A binder for this site on a SLOG family protein from Neglectibacter timonensis had to complement a polar surface of mixed charge. Acidic side chains lay close to basic ones, alongside exposed backbone groups and a tyrosine ring, and any polar group covered by the binder would need a partner to replace the water it lost.

Target sequence: MGSKESCCFTGHRILPAGELPALRAALRREISNLAEAGVGRFLAGGARGFDMLAAQEVLWLREERYALELVLVLPCPEQADRWNAREKQAYREMVQEADEVIYVSEVYTPDCMFRRNRKLVEESGSCICYLNRERGGTAYTVKYAEKLGLSIVNLAVPRPNSADQEKTLFI

Starting nanobody (VHH) sequence: EVQLVESGGGLVQAGGSLGLSCSASGLISSIVNTGWYRQAPGKQREFVARIYKKGRTKYADTVKGRFTISRDNAKNTVYLQMNSLKPEDTAVYYCSSRDLYGREYWGQGTLVTVSS

Backbone model:
């Protein structure tokens, strides 16, 4: 099993904009709960969306309340090469602020994202996720965490398949 | 391809001090952190202290304020200065490093005995 002092993150790359403040608060609450239970090492995959949001909350808590470590487990050095300029800047800042950065692969390979997701789970005893779809990389990663017996907290509100599209019902 | 050798272990009276060294050799340029772990007889190995490539350090709560981890890059050596030692600090102390690709390297350990 992975380390009981470590928690990984996995979640979707696109998050509902109207839910971001509540999601940040939920992340801050759950990371704090884990920190008080002795979990001090947090692993994020460096992707856009939930990964970035979670990493930001770990860094905020590290500076304000707890002796936390942020570990970035990245698929390869080229992960952000095709991102827009604002996304690249946020990524560089996250890499600069992290306590540790490791790469699953020295170069891009077709499976490096998959291997990164597995390594996050394999090094952790708990997982905080944002999962509201039945398929995809996040769903696979959460199933793998369940298989390995990690404690899992899902911050997504259960919804029909088009959760991001649910906002049309409120316009 | 990274070798770690601990030294500095020994017998010390409670309240005393002892310094441990971890010398690294081989392909050490890719090391992203080095740390100390300890294992008392019949107990699980536990984290003691860690120093990251960027210089940030972390300590177990049981040793904060008493132990200091540091690094001398010219000698490729990481140190653990242990002050105000207690009998419960008695253990085999292991040096461990992790590289850029997540591989872990371990030394053989050095015994520290703290007598009452």
């Amino acid at each position: 099993m992975g380390s009981k002092e470590s928690c990984c993150f996995t979640g979707h790359r696109i998050l509902p904009a109207g839910e971001l403040p509540a999601l940040r608060a939920a992340l801050r609450r759950e990371i704090s709960n884990l920190a008080e239970a002795g979990v001090g090492r947090f692993l994020a995959g460096g992707a856009r969306g939930f990964d970035m949001l979670a990493a930001q909350e770990v860094l905020w808590l590290r500076e304000e309340r707890y002796a936390l470590e942020l570990v970035l487990v990245l698929p390869c050095p080229e992960q952000a090469d095709r991102w827009n300029a604002r996304e690249k800047q946020a990524y560089r800042e996250m890499v600069q602020e992290a306590d540790e950065v490791i790469y699953v692969s020295e170069v891009y390979t077709p499976d490096c994202m998959f291997r990164r997701n597995r390594k996050l789970v394999e090094e952790s005893g708990s997982c905080i996720c944002y999962l509201n779809r039945e398929r995809g990389g996040t769903a696979y990663t959460v199933k793998y965490a369940e298989k390995l017996g990690l404690s899992i907290v899902n911050l997504a509100v259960p919804r029909p398949n088009s959760a991001d599209q649910e906002k049309t019902l409120f316009i | 391809e990274v070798q770690l050798v601990e030294s500095g272990g020994g017998l010390v009276q409670a309240g005393g001090s002892l310094g441990l060294s971890c010398s690294a050799s081989g392909l050490i340029s890719s090391i992203v952190n080095t740390g100390w772990y300890r294992q008392a007889p019949g107990k699980q190995r536990e984290f003691v202290a860690r120093i990251y490539k960027k210089g940030r350090t972390k300590y177990a709560d049981t040793v904060k304020g008493r132990f200091t981890i540091s690094r001398d890059n010219a000698k490729n050596t990481v140190y653990l200065q242990m002050n105000s030692l207690k009998p419960e600090d008695t253990a085999v102390y292991y040096c461990s490093s992790r590289d850029l690709y997540g591989r872990e390297y371990w030394g053989q350990g050095t015994l520290v005995t703290v007598s009452s």

All structures and outcomes were computed rather than measured, with each effect inferred by comparing predicted interfaces. Residues were numbered sequentially along each chain, without an antibody numbering scheme.

In the starting model, the binder's CDR1 met target Glu100, CDR2 engaged the region around target Glu69 and Asp99, and CDR3 ran against the strand carrying target Tyr103. Each variant was made from the running best and compared with it.

The CDR2 substitution K54Y was predicted to be harmful. Binder Lys54 had hydrogen-bonded to the backbone of target Val95, Gln96 and Ala98 at the end of a helix, where exposed carbonyls suit an ammonium group. Tyrosine probably could not reproduce this arrangement, although the variant could not be placed reliably on the target. Lys54 was retained.

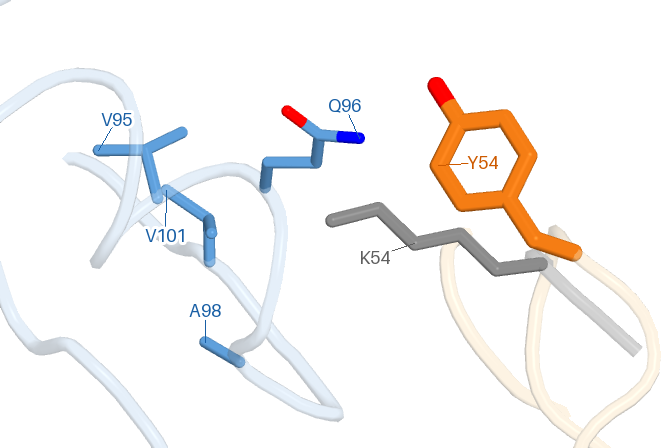
K54Y overlaid on the earlier pose, with the old side chain in gray, the new one in orange, and target Val95, Gln96, Ala98 and Val101 in blue. Each close-up shows one of several predicted models, with close polar atoms joined by dashes; the text goes by what most predictions agree on, which may be fewer bonds.

L100I, in CDR3, outperformed the starting design in silico by a wide margin and became the running best. Both residues formed a backbone-to-backbone hydrogen bond with target Tyr103, but only leucine packed against it in this comparison. The contacts therefore did not explain the gain. One possibility was that β-branched isoleucine favored the extended conformation needed to pair with a strand.

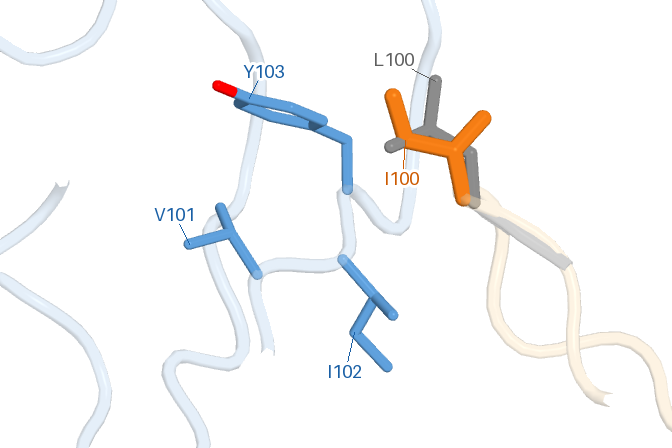
L100I beside target Val101, Ile102 and Tyr103.

The CDR1 variant S30N underperformed in silico and was set aside. Neither serine nor asparagine made a persistent contact with the target. Elsewhere, binder Arg56 gained a hydrogen bond to the backbone of target Leu68, and binder Tyr52 lost one to target Arg41. These indirect shifts offered no clear explanation.

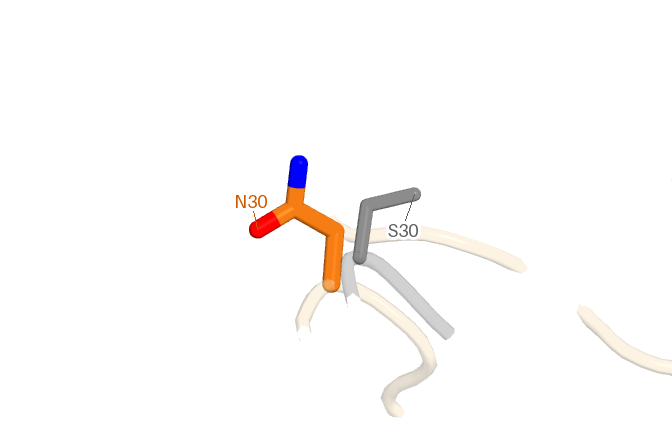
S30N, with no target residue near enough to be drawn.

Together, R98Q and I100T in CDR3 were predicted to destabilize the complex severely, and neither was kept. Binder Arg98 had formed salt bridges with target Glu100 and Glu123, while binder Ile100 had paired with the backbone of target Tyr103. The variant had no dependable binding geometry. Loss of the positive charge was a plausible cause, but it could not be separated from the effect of the smaller, more polar threonine.

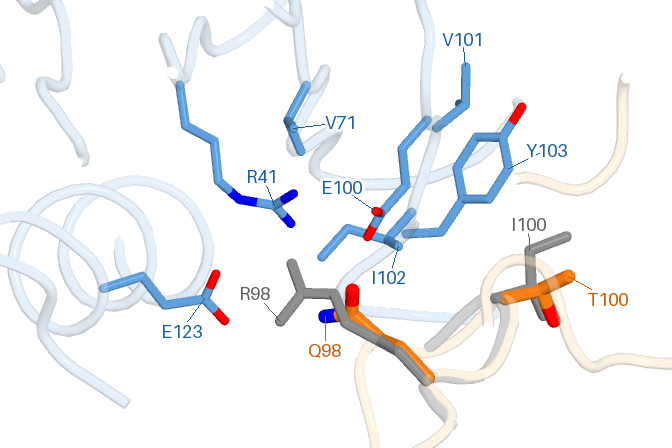
R98Q and I100T overlaid on the earlier pose, near target Arg41, Glu100, Tyr103 and Glu123.

With N33V in CDR1, the nanobody was predicted to bind more tightly, and the substitution was carried forward. Binder Asn33 had hydrogen-bonded to target Glu100, which valine only grazed. Binder Arg50 gained a salt bridge with target Glu5, and binder Tyr52 lost its hydrogen bond to target Arg41. The asparagine's bond thus appeared dispensable, perhaps because it scarcely repaid the cost of stripping water from the amide.

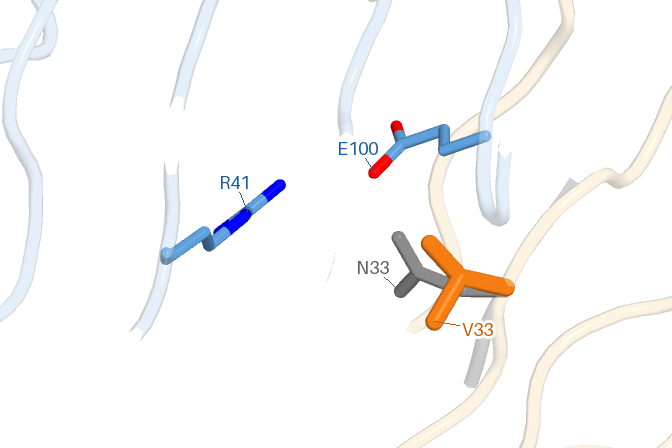
N33V with target Arg41 and Glu100.

The CDR2 pair K54Y and R56Y was predicted to be very harmful and was rejected. Binder Arg56 had formed salt bridges with target Glu63 and Asp99 while resting against the like-charged target Arg62, and binder Lys54 had bonded to the helix end. No trustworthy placement emerged for the variant. Removing both cations from this largely acidic region probably contributed, although R56Y was not examined alone.

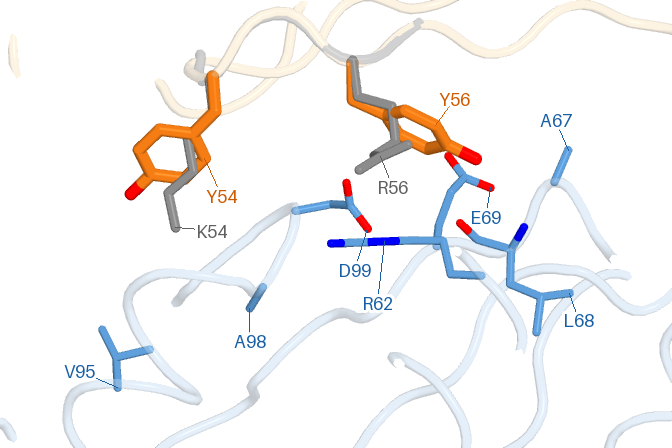
K54Y and R56Y overlaid on the earlier pose, near target Arg62, Val95, Ala98 and Asp99.

Y101N, in CDR3, greatly underperformed the running best in silico and was dropped. Binder Tyr101 had lain against target Tyr103 and Glu106, whereas the asparagine's contacts could not be established. A short amide presumably offered too little surface to replace the ring.

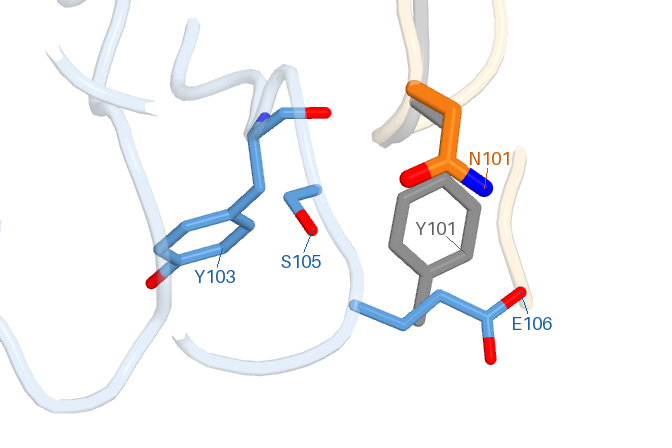
Y101N overlaid on the earlier pose, beside target Tyr103, Ser105 and Glu106.

A variant combining K54R in CDR2 with I100R in CDR3 was predicted to bind far more weakly and was not adopted. Both original residues had bonded to the target's backbone, Lys54 at the helix end and Ile100 along the strand. The variant's orientation was uncertain. A bulky guanidinium group might have fitted poorly at either site, but this comparison could not apportion the loss.

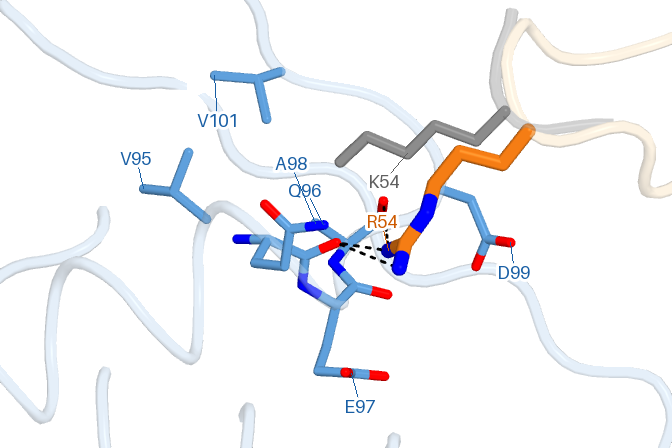
K54R with the target segment from Val95 to Asp99 and target Val101.

K58H in CDR2 and Y101F in CDR3 were jointly predicted to stabilize the complex, and both entered the running best. Binder Lys58 had hydrogen-bonded to the backbone of target Ala67 and packed against target Glu69. Histidine kept that packing and bonded to Glu69 instead. Binder Phe101 preserved the ring contacts with target Tyr103 and Glu106, suggesting that the hydroxyl was unnecessary. The salt bridge from binder Arg50 to target Glu5 disappeared. Neither substitution could be credited individually.

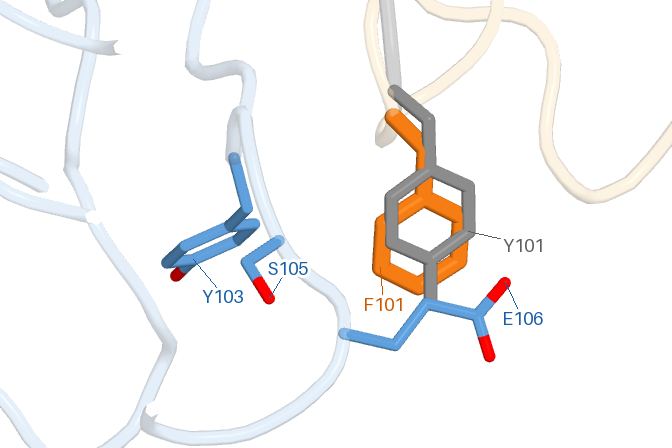
Y101F beside target Tyr103, Ser105 and Glu106.

The CDR3 substitution R98K was predicted to weaken binding, so arginine stayed. Lysine kept the salt bridge with target Glu100, packed against target Ile102 and no longer approached the like-charged target Lys119, but it lost the bridge to target Glu123. Binder Val33 and Ile100 also lost packing that they had by then acquired against target Glu100 and Tyr103, respectively, while binder Tyr52 regained its bond to target Arg41. Arginine's longer reach and broader charged group seemed better suited to spanning both glutamates.

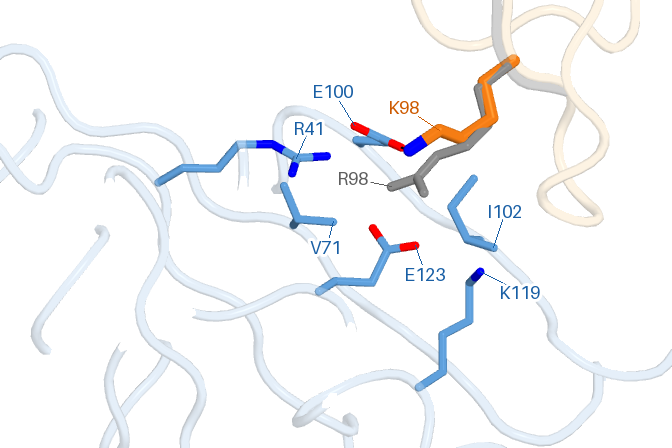
R98K among target Arg41, Glu100, Ile102, Lys119 and Glu123.

Pairing Y52I in CDR2 with R103I in CDR3 was predicted to be strongly destabilizing, and both were discarded. Binder Tyr52 had hydrogen-bonded to target Glu69 and packed against target Glu69, Asp99 and Glu100, whereas binder Arg103 had only brushed target Glu106. The prediction settled on no clear complex. The tyrosine's more extensive contacts made its loss the likelier cause, without excluding a role for R103I.

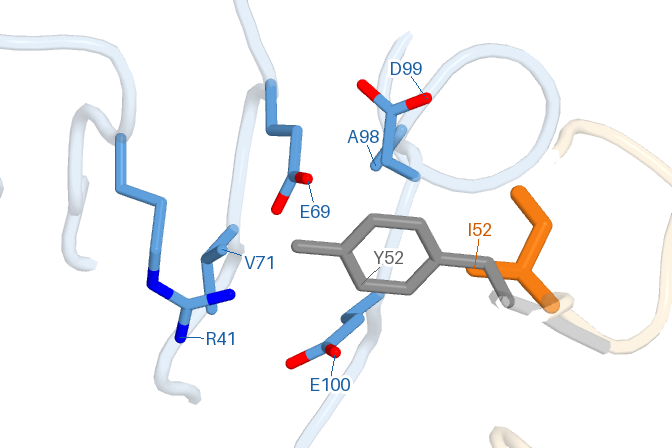
Y52I near target Arg41, Glu69, Asp99 and Glu100.

Y52N alone underperformed in silico, leaving the running best unchanged. Asparagine packed against target Asp99 and hydrogen-bonded to its side chain and backbone, but lacked the tyrosine's contacts with target Glu69 and Glu100. Although binder Arg50 gained packing against target Glu69, binder Val32 lost contact with target Glu100, and binder Lys54 lost its bonds to target Val95 and Ala98. The ring may therefore have helped to seat its neighbors as well as to span the acidic patch.

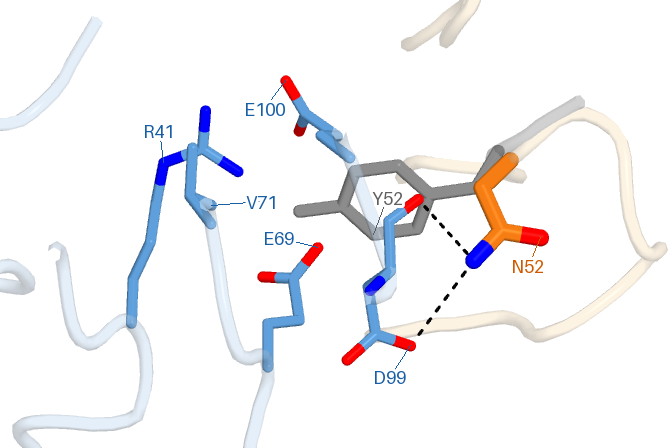
Y52N with target Arg41, Glu69, Val71, Asp99 and Glu100.

Much weaker binding was predicted for V32L in CDR1 together with F101D in CDR3, and neither was retained. Binder Val32 had rested on target Glu100, and binder Phe101 on target Tyr103 and Glu106. The new contacts could not be assigned with confidence. Aspartate removed the ring and would have brought a negative charge near target Glu106, a plausible penalty given the Y101N result, but the larger leucine might also have contributed.

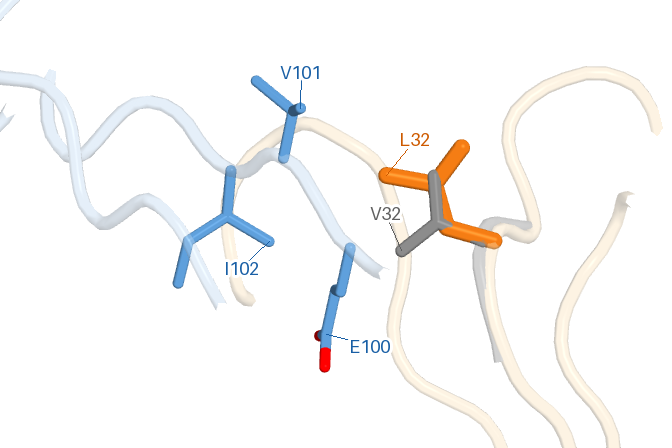
V32L overlaid on the earlier pose, beside target Glu100, Val101 and Ile102.

R50W, in CDR2, was predicted to be highly harmful and was rejected. Binder Arg50 had formed a salt bridge with target Glu69 despite lying near target Arg41. Tryptophan would have removed both the attraction and the repulsion while adding a rigid, bulky ring. With no reliable model of the bound variant, lost charge pairing and crowding both remained possible explanations.

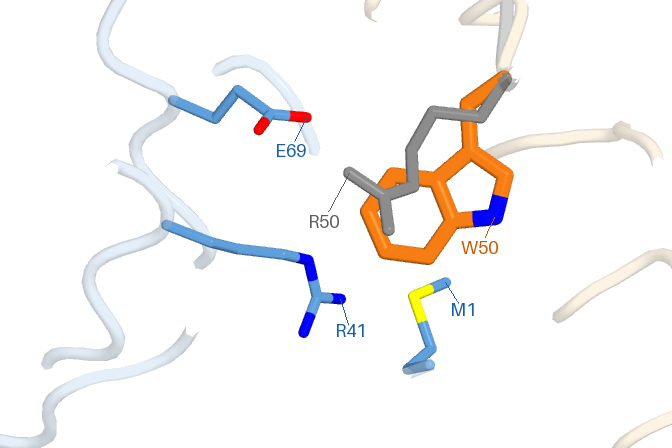
R50W overlaid on the earlier pose, near target Met1, Arg41 and Glu69.

On its own, the CDR3 substitution I100R underperformed markedly in silico and was not kept. Like isoleucine, arginine paired with the backbone of target Tyr103 and packed against that residue. The only other change was that binder Arg98 no longer lay close to target Lys119, so the contacts did not account for the loss. A flexible, charged side chain may have been more costly to order and desolvate here.

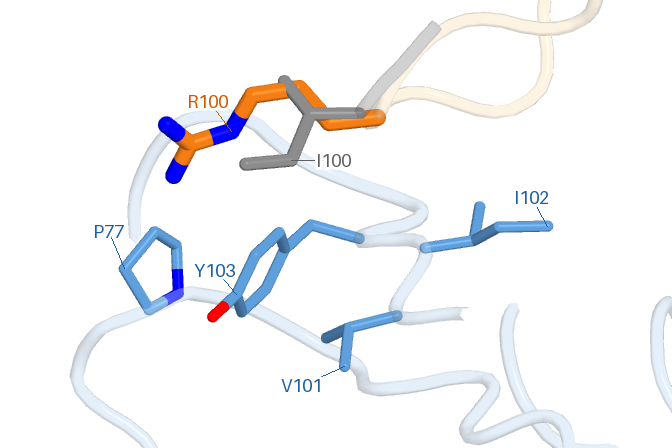
I100R with target Pro77, Val101, Ile102 and Tyr103.

The best design overall carried N33V, K58H, L100I and Y101F. It far outperformed the starting nanobody in silico, and its interface was predicted with confidence.

Final sequence: EVQLVESGGGLVQAGGSLGLSCSASGLISSIVVTGWYRQAPGKQREFVARIYKKGRTHYADTVKGRFTISRDNAKNTVYLQMNSLKPEDTAVYYCSSRDIFGREYWGQGTLVTVSS

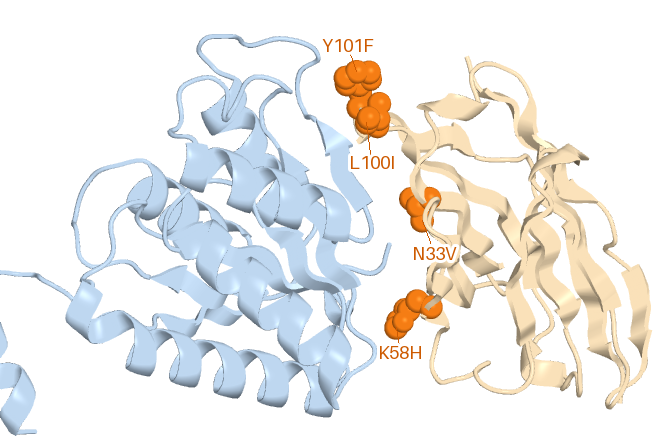
The final complex, with the target in pale blue, the binder in pale orange, and the side chains changed by N33V, K58H, L100I and Y101F as orange spheres.

The predictions favored a binder with precisely placed positive charges: Arg50 against target Glu69, Lys54 at the target's helix end, Arg56 between target Glu63 and Asp99, and Arg98 between target Glu100 and Glu123. They also favored aromatic rings in the binder, with Tyr52 across the acidic patch and Phe101 against target Tyr103 and Glu106. Isoleucine was preferred over leucine or arginine at the strand-pairing binder position 100, and valine over asparagine at position 33, while binder His58 was supported only in combination with Phe101. The predictions argued against exchanging these cations for aromatic residues, shortening Arg98 to lysine, replacing either ring with a small polar side chain, or introducing asparagine at binder position 30.